Side-chain edits in a nanobody designed against a HicA family toxin

A valine on a strand of the target, a bacterial HicA family toxin from a type II toxin-antitoxin system, lay against a largely aromatic cluster on the starting nanobody. All structures and binding outcomes described here were computed rather than measured.

The target sequence was: MPLKPLPYREVKRRLEAAGFGEVSQKGSHVKFAKSTDEGTRTAIVPRHREITIGTLGSILRQAGISVEEFEGL

The starting nanobody sequence was: QVQLQESGGGLVQPGGSLRLSCAASGRITGVEQSSWFRQAPGKEREFVATAFYITNETFYADSVQGRFTVSRDNAKNTVYLQMNSLKPEDTAVYYCAINIRIGRLRYEYYWGQGTQVTVSS

Modelled complex:
Amino acid sequence: MPLKPLPYREVKRRLEAAGFGEVSQKGSHVKFAKSTDEGTRTAIVPRHREITIGTLGSILRQAGISVEEFEGL
Amino acid sequence: QVQLQESGGGLVQPGGSLRLSCAASGRITGVEQSSWFRQAPGKEREFVATAFYITNETFYADSVQGRFTVSRDNAKNTVYLQMNSLKPEDTAVYYCAINIRIGRLRYEYYWGQGTQVTVSS
Repeated sequence: MPLKPLPYREVKRRLEAAGFGEVSQKGSHVKFAKSTDEGTRTAIVPRHREITIGTLGSILRQAGISVEEFEGL
Repeated sequence: QVQLQESGGGLVQPGGSLRLSCAASGRITGVEQSSWFRQAPGKEREFVATAFYITNETFYADSVQGRFTVSRDNAKNTVYLQMNSLKPEDTAVYYCAINIRIGRLRYEYYWGQGTQVTVSS
């Protein structure tokens, strides 16, 4: 399934379902983190009405979440 | 399956302290992190603090850094937020939340009902 642009609220919900939680906010950007046995992973998400496909791809790479995993969240 | 109840809120003068508690009921296994959020009237809910259970790392919003401290008592299934040097801008309903691992790539986030904190002269 190809990625689509999504609003901030939906990206947040899916990251939370994958075990990420908010750990800071600077301006319009929210930092999410998940503790793993290999260390802490982080992803920075802009609080935008629409998050573009390119930005979403970057978020997923930071989070270590495949497109397939993300679409199942 | 998991229910959270905050307590310890109330009215306090500027400069005072409160300790909030968040008691979890039900079967509590697999907690990955606990967090506190707050919402003032007319504002969006904002992040206050997060603690990760595996690493014991803690994170705080800039506005509360150095004044608030998270802790927990695993025997009582309770997390705490110690709030010191309280200011009127800390007035809000405070919510606790916990993230629980329920499967390999499956997590659930549980929220309490909130407790009111009012800091006023």

Residues were numbered sequentially along each chain, not by an antibody scheme. Each design was made from, and compared with, the best design so far, called the reference.

The first design carried N99R in CDR3, where Asn99 only grazed the target's Glu16, Gly19 and Phe20. In this variant, predicted recognition of the target was poorer, and the edit was dropped. No reliable bound structure emerged, though arginine may have been too long for the space.

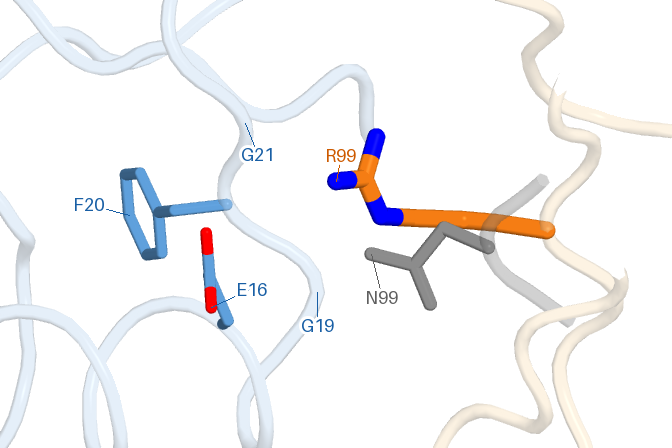
The N99R edit is shown with the old side chain in gray, the new one in orange, and target residues Glu16, Gly19, Phe20 and Gly21 in blue. These views use one predicted model apiece and draw its polar contacts as dashes; the text counts only contacts that most of the models share.

Y107K replaced a CDR3 tyrosine that shared a backbone hydrogen bond with the target's Ala17 and rested against Ala17, Ala18, Gly19 and Lys34. The edit was computed to be highly unfavorable and was discarded. The complex could not be modelled with confidence; plausibly, lysine both gave up the ring's flat surface and brought a positive charge near target Lys34.

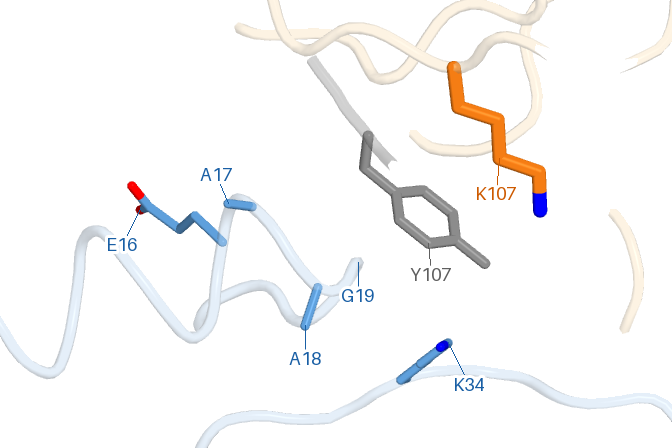
The Y107K variant is laid onto the earlier design's pose beside target Ala17, Ala18, Gly19 and Lys34.

Y107D put a negative charge in place of the same ring, at the end of the target's helix. With aspartate swapped in, the nanobody ended up a far weaker predicted binder, so Tyr107 stayed. Again there was no dependable pose. The failure of both charges suggested that ring packing mattered more than charge pairing with target Lys34.

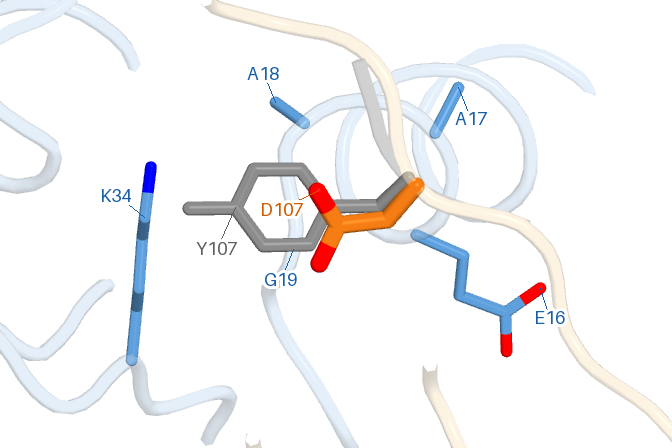
Y107D is shown with target Ala17, Ala18, Gly19 and Lys34.

T50S removed a methyl group from Thr50 of CDR2, which hydrogen bonded to the backbone of target Glu22 and leaned on Val23. Predicted recognition was intact but not improved, and the reference stood. Serine made only faint contact with either residue, implying that the threonine's interactions contributed little in this setting.

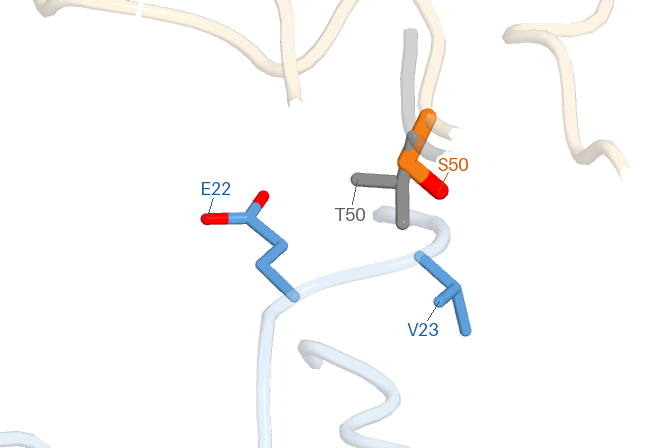
T50S is shown with target Glu22 and Val23.

F59L altered another CDR2 residue lying against target Val23. The edit was favorable for predicted binding, and this design became the reference. Leucine still met Val23, while the binder's Ile54 gained contact with target Thr36, and its Thr55 with Ser35 and Gly39. Framework Phe47 lost its packing against target Glu22 and Ser24, and binder Thr50 lost its hydrogen bond. The smaller side chain may have let CDR2 settle toward the target's Ser35 region.

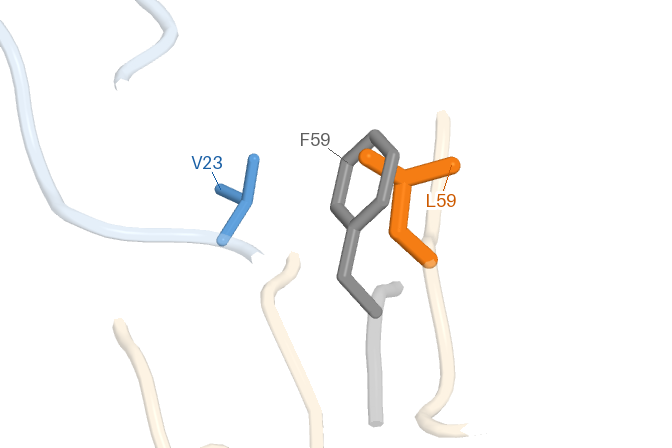
F59L is shown with target Val23.

F52S removed a CDR2 ring that covered the target's Ala33, Lys34 and Ser35. Swapping in serine left a much weaker predicted binder, which was set aside. No trustworthy pose was obtained, but a small polar group probably could not replace the hydrophobic cover over this strand.

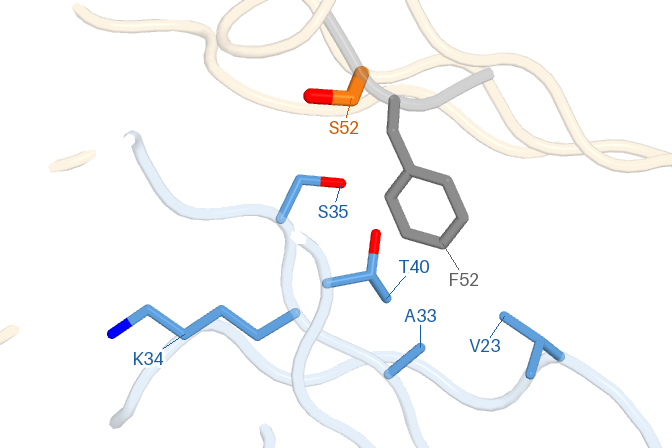
F52S is shown with target Val23, Ala33, Lys34, Ser35 and Thr40.

Q33N shortened Gln33 of CDR1, which lightly touched the target's Gly19, Gly21, Ala33 and Lys34. In the Q33N variant, modelled recognition was far poorer, and glutamine was retained. Asparagine no longer reached Lys34. The binder's Glu32 now met that lysine and hydrogen bonded to target Ser35, while its Leu105 lost contact with target Ala18 and Glu69. Glutamine's reach may therefore have helped seat the loops, although its light contacts hardly explained so large a loss.

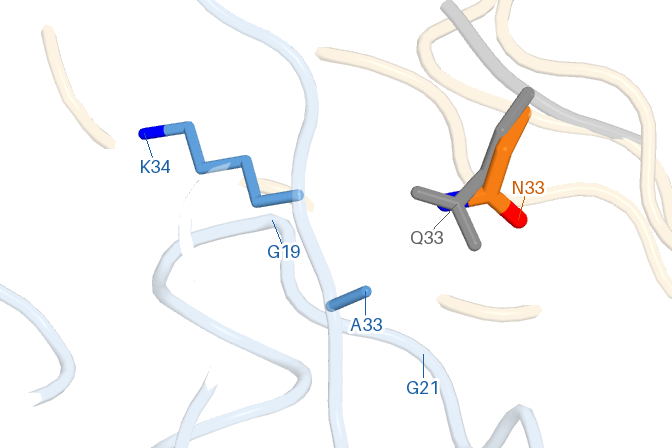
Q33N is shown with target Gly19, Gly21, Ala33 and Lys34.

Y107T exchanged the ring lying on target Ala17, Ala18, Gly19 and Lys34 for a small, neutral side chain. The predicted effect was unfavorable, and the edit was not kept. Threonine preserved the backbone bond to Ala17, packed against Gly19 and added hydrogen bonds to the target backbone at Glu16, Ala17 and Gly19. However, the ring's other packing disappeared, binder Leu105 left target Ala18, and binder Arg101 came near the like charge of target Lys34. The added hydrogen bonds apparently did not repay these costs.

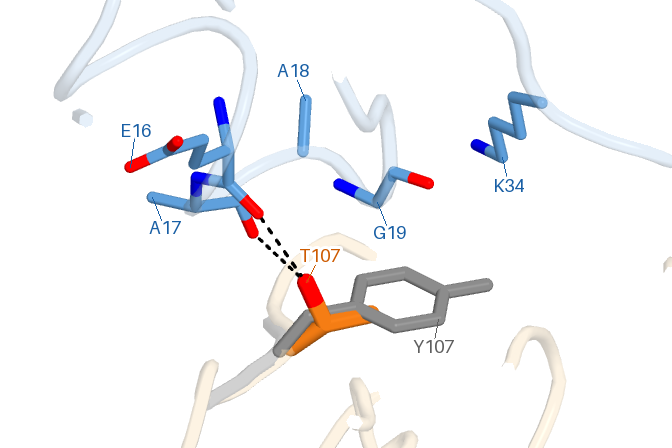
Y107T is shown with target Glu16, Ala17, Ala18, Gly19 and Lys34.

Y53T changed a CDR2 tyrosine that just brushed target Ser35. With threonine swapped in, the nanobody was expected to bind much like the reference, which was retained. Thr53 made no lasting contact; elsewhere, binder Arg104 gained a salt bridge to target Glu69, and binder Thr55 lost its packing against Ser35. This ring appeared largely dispensable.

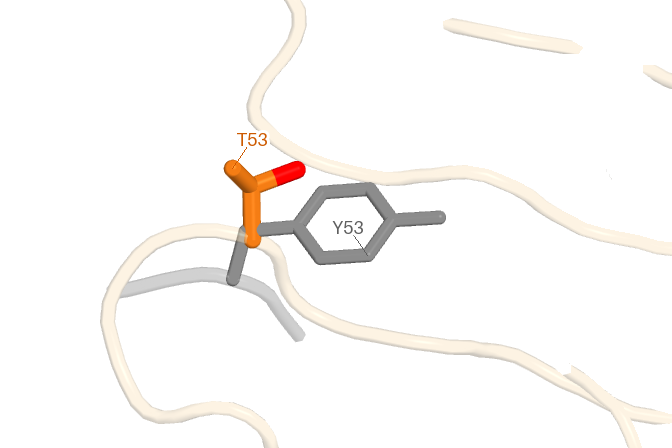
Y53T is shown with no target residue near enough to be drawn.

The next design combined Y53W, at that marginal contact with target Ser35, and Y107E, at the ring packed between the target's helix end and Lys34. Predicted recognition was far poorer, and neither edit was kept. No convincing complex was modelled. The effects could not be separated, although the earlier charged replacements of Tyr107 made glutamate the likelier cause.

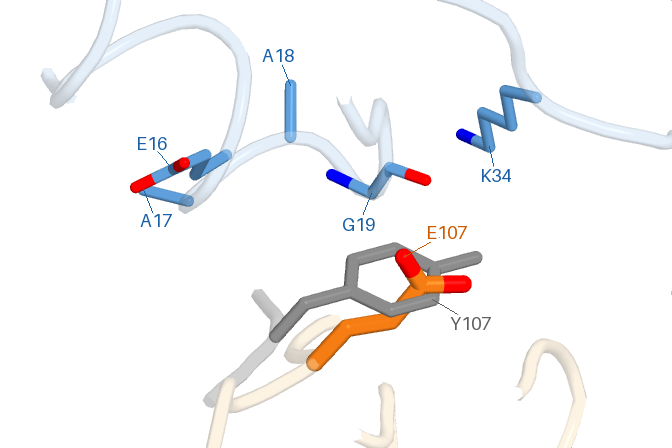
Y107E is shown with the variant laid onto the earlier design's pose, beside target Ala17, Ala18, Gly19 and Lys34.

F52L placed an aliphatic side chain where Phe52 had covered target Ala33, Lys34 and Ser35. The edit was computed to be favorable and entered the reference. Leucine only skimmed target Ala33, Ser35 and Thr40, but binder Gln33 gained a hydrogen bond to the backbone of target Gly21, binder Phe47 regained target Glu22, and the backbone of binder Ile54 bonded to Ser35. Given the serine result, leucine may have kept enough hydrophobic bulk while letting its neighbors approach more closely.

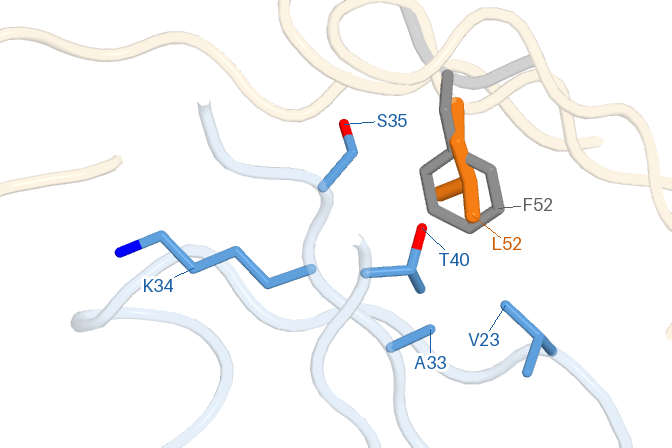
F52L is shown with target Val23, Ala33, Lys34, Ser35 and Thr40.

I28T altered a CDR1 residue with no persistent target contact. Swapping in threonine gave a stronger predicted binder, which became the reference. Thr28 likewise made no steady contact and none changed elsewhere, so the contacts did not explain the gain.

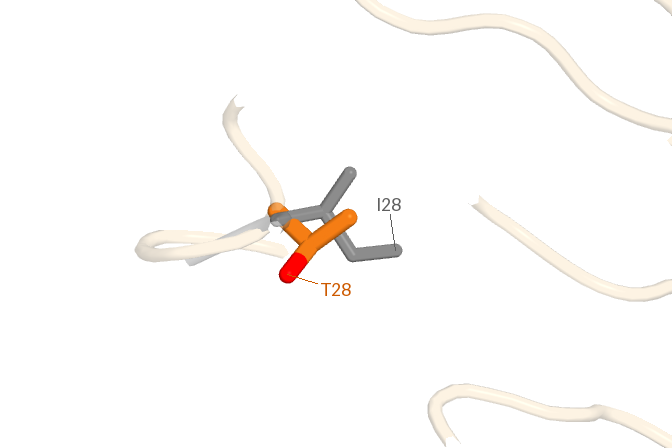
I28T is shown with no target residue within drawing distance.

L59I and Y107D were then made together, changing the leucine against target Val23 and the tyrosine against Ala17, Ala18, Gly19 and Lys34. In this variant, computed recognition was much poorer, and the pair was rejected. Isoleucine still met Val23. Aspartate kept the backbone bond to Ala17 but packed only against Gly19, while binder Gln33 lost a hydrogen bond to the backbone of target Ala33 and binder Leu105 lost target Leu73. Since Y107D alone had been very damaging earlier, it probably dominated here, and the backbone bond seemed insufficient without the ring.

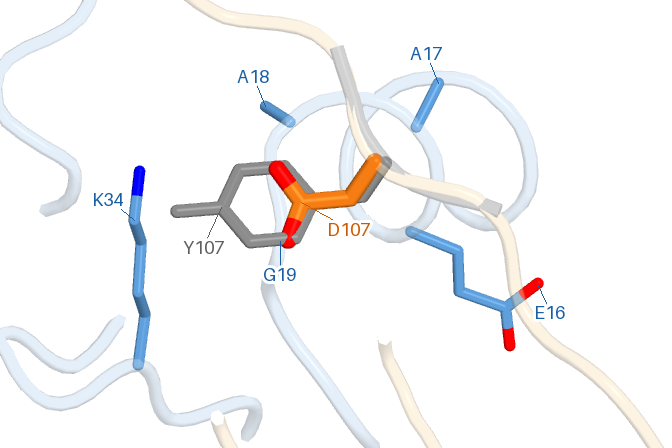
The Y107D edit of this pair is shown with target Ala17, Ala18, Gly19 and Lys34.

L105I moved the branch point of a CDR3 side chain resting on target Ala18, Glu69 and Leu73. It had essentially no effect on predicted binding and was not adopted. Isoleucine kept only the Glu69 contact, while binder Arg106 gained a hydrogen bond to the backbone of target Gly72, which perhaps offset the lost packing.

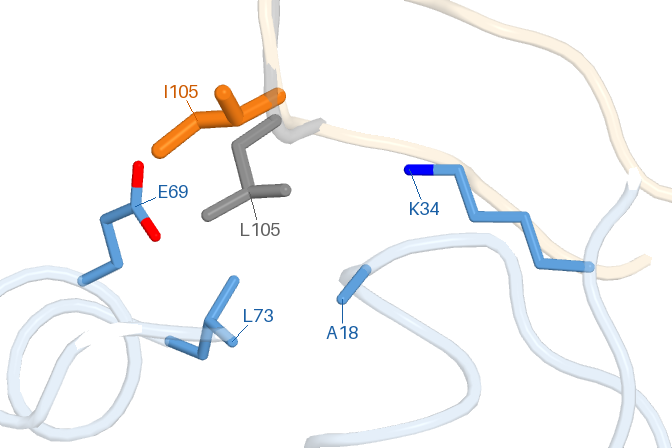
L105I is shown with target Ala18, Lys34, Glu69 and Leu73.

Another design paired L59F, restoring the original ring where leucine met target Val23, with I102L, at a CDR3 position lacking steady target contact. With both swapped in, the nanobody ended up a stronger predicted binder and became the reference. Phe59 lay against Val23, and Leu102 made no lasting contact. The binder's Gln33 and Thr50 gained hydrogen bonds to the target backbone at Gly19 and Glu22, respectively, and its Leu52 packed against Ser35. Binder Thr55 lost target Thr40, and binder Leu105 lost Leu73. Neither edit could be credited alone, though the preference at position 59 may have shifted once Phe52 had become leucine.

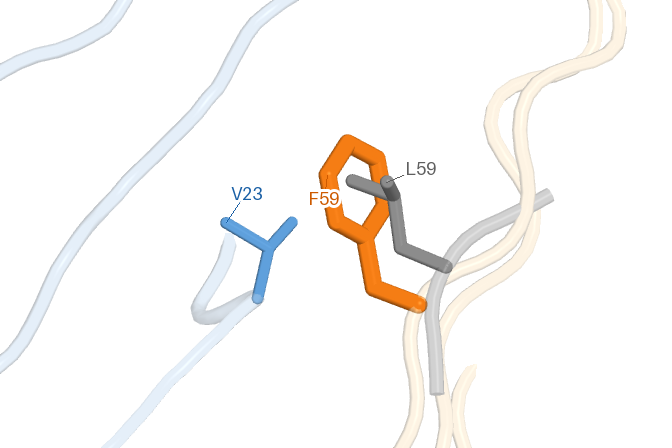
L59F is shown with target Val23.

Y109R replaced a CDR3 tyrosine in glancing contact with target Glu16, Phe20 and Gly21. Predicted recognition was about unchanged, and the reference stood. Arginine touched the same residues just as lightly, and framework Glu44 lost its salt bridge to target Arg47, suggesting that neither this ring nor that bridge was essential.

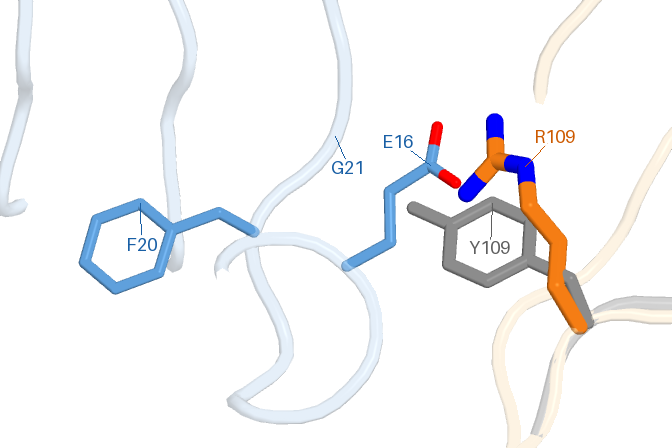
Y109R is shown with target Glu16, Phe20 and Gly21.

The best design overall differed from the start by I28T, F52L and I102L, position 59 having returned to phenylalanine. It was predicted to bind far better than the starting nanobody, with a confidently modelled interface.

Its sequence was: QVQLQESGGGLVQPGGSLRLSCAASGRTTGVEQSSWFRQAPGKEREFVATALYITNETFYADSVQGRFTVSRDNAKNTVYLQMNSLKPEDTAVYYCAINIRLGRLRYEYYWGQGTQVTVSS

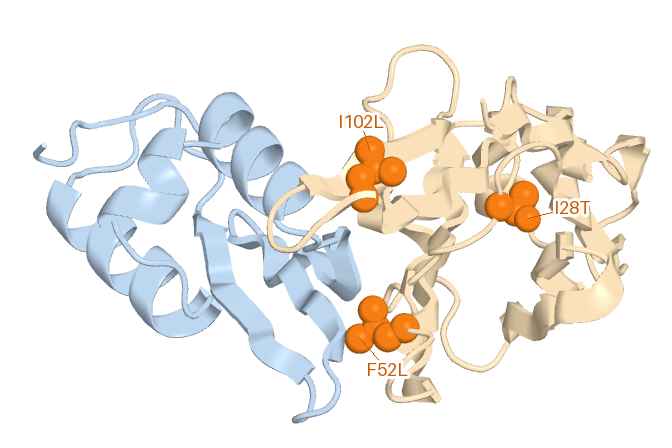
The whole final complex is shown with the target in pale blue, the binder in pale orange, and side chains differing from the start as orange spheres.

Taken together, the predictions favored a binder that covered the target's helix end and adjoining strands with hydrophobic side chains while hydrogen bonding to exposed backbone. The clearest preferences were tyrosine at 107 against target Ala17 to Gly19 and Lys34, glutamine at 33 reaching the backbone of target Gly19 and Ala33, and a hydrophobic residue at 52, with leucine preferred to phenylalanine. The binder's Phe47, Thr50 and a phenylalanine or leucine at 59 surrounded target Val23, and its Ile54 and Thr55 lay against the Ser35 region. Binder positions 50, 53, 105 and 109 tolerated the single edits tried, and threonine was favored at 28 for no evident structural reason. The predictions argued against charged or small residues at 107, serine at 52, a shortened side chain at 33 and arginine at 99.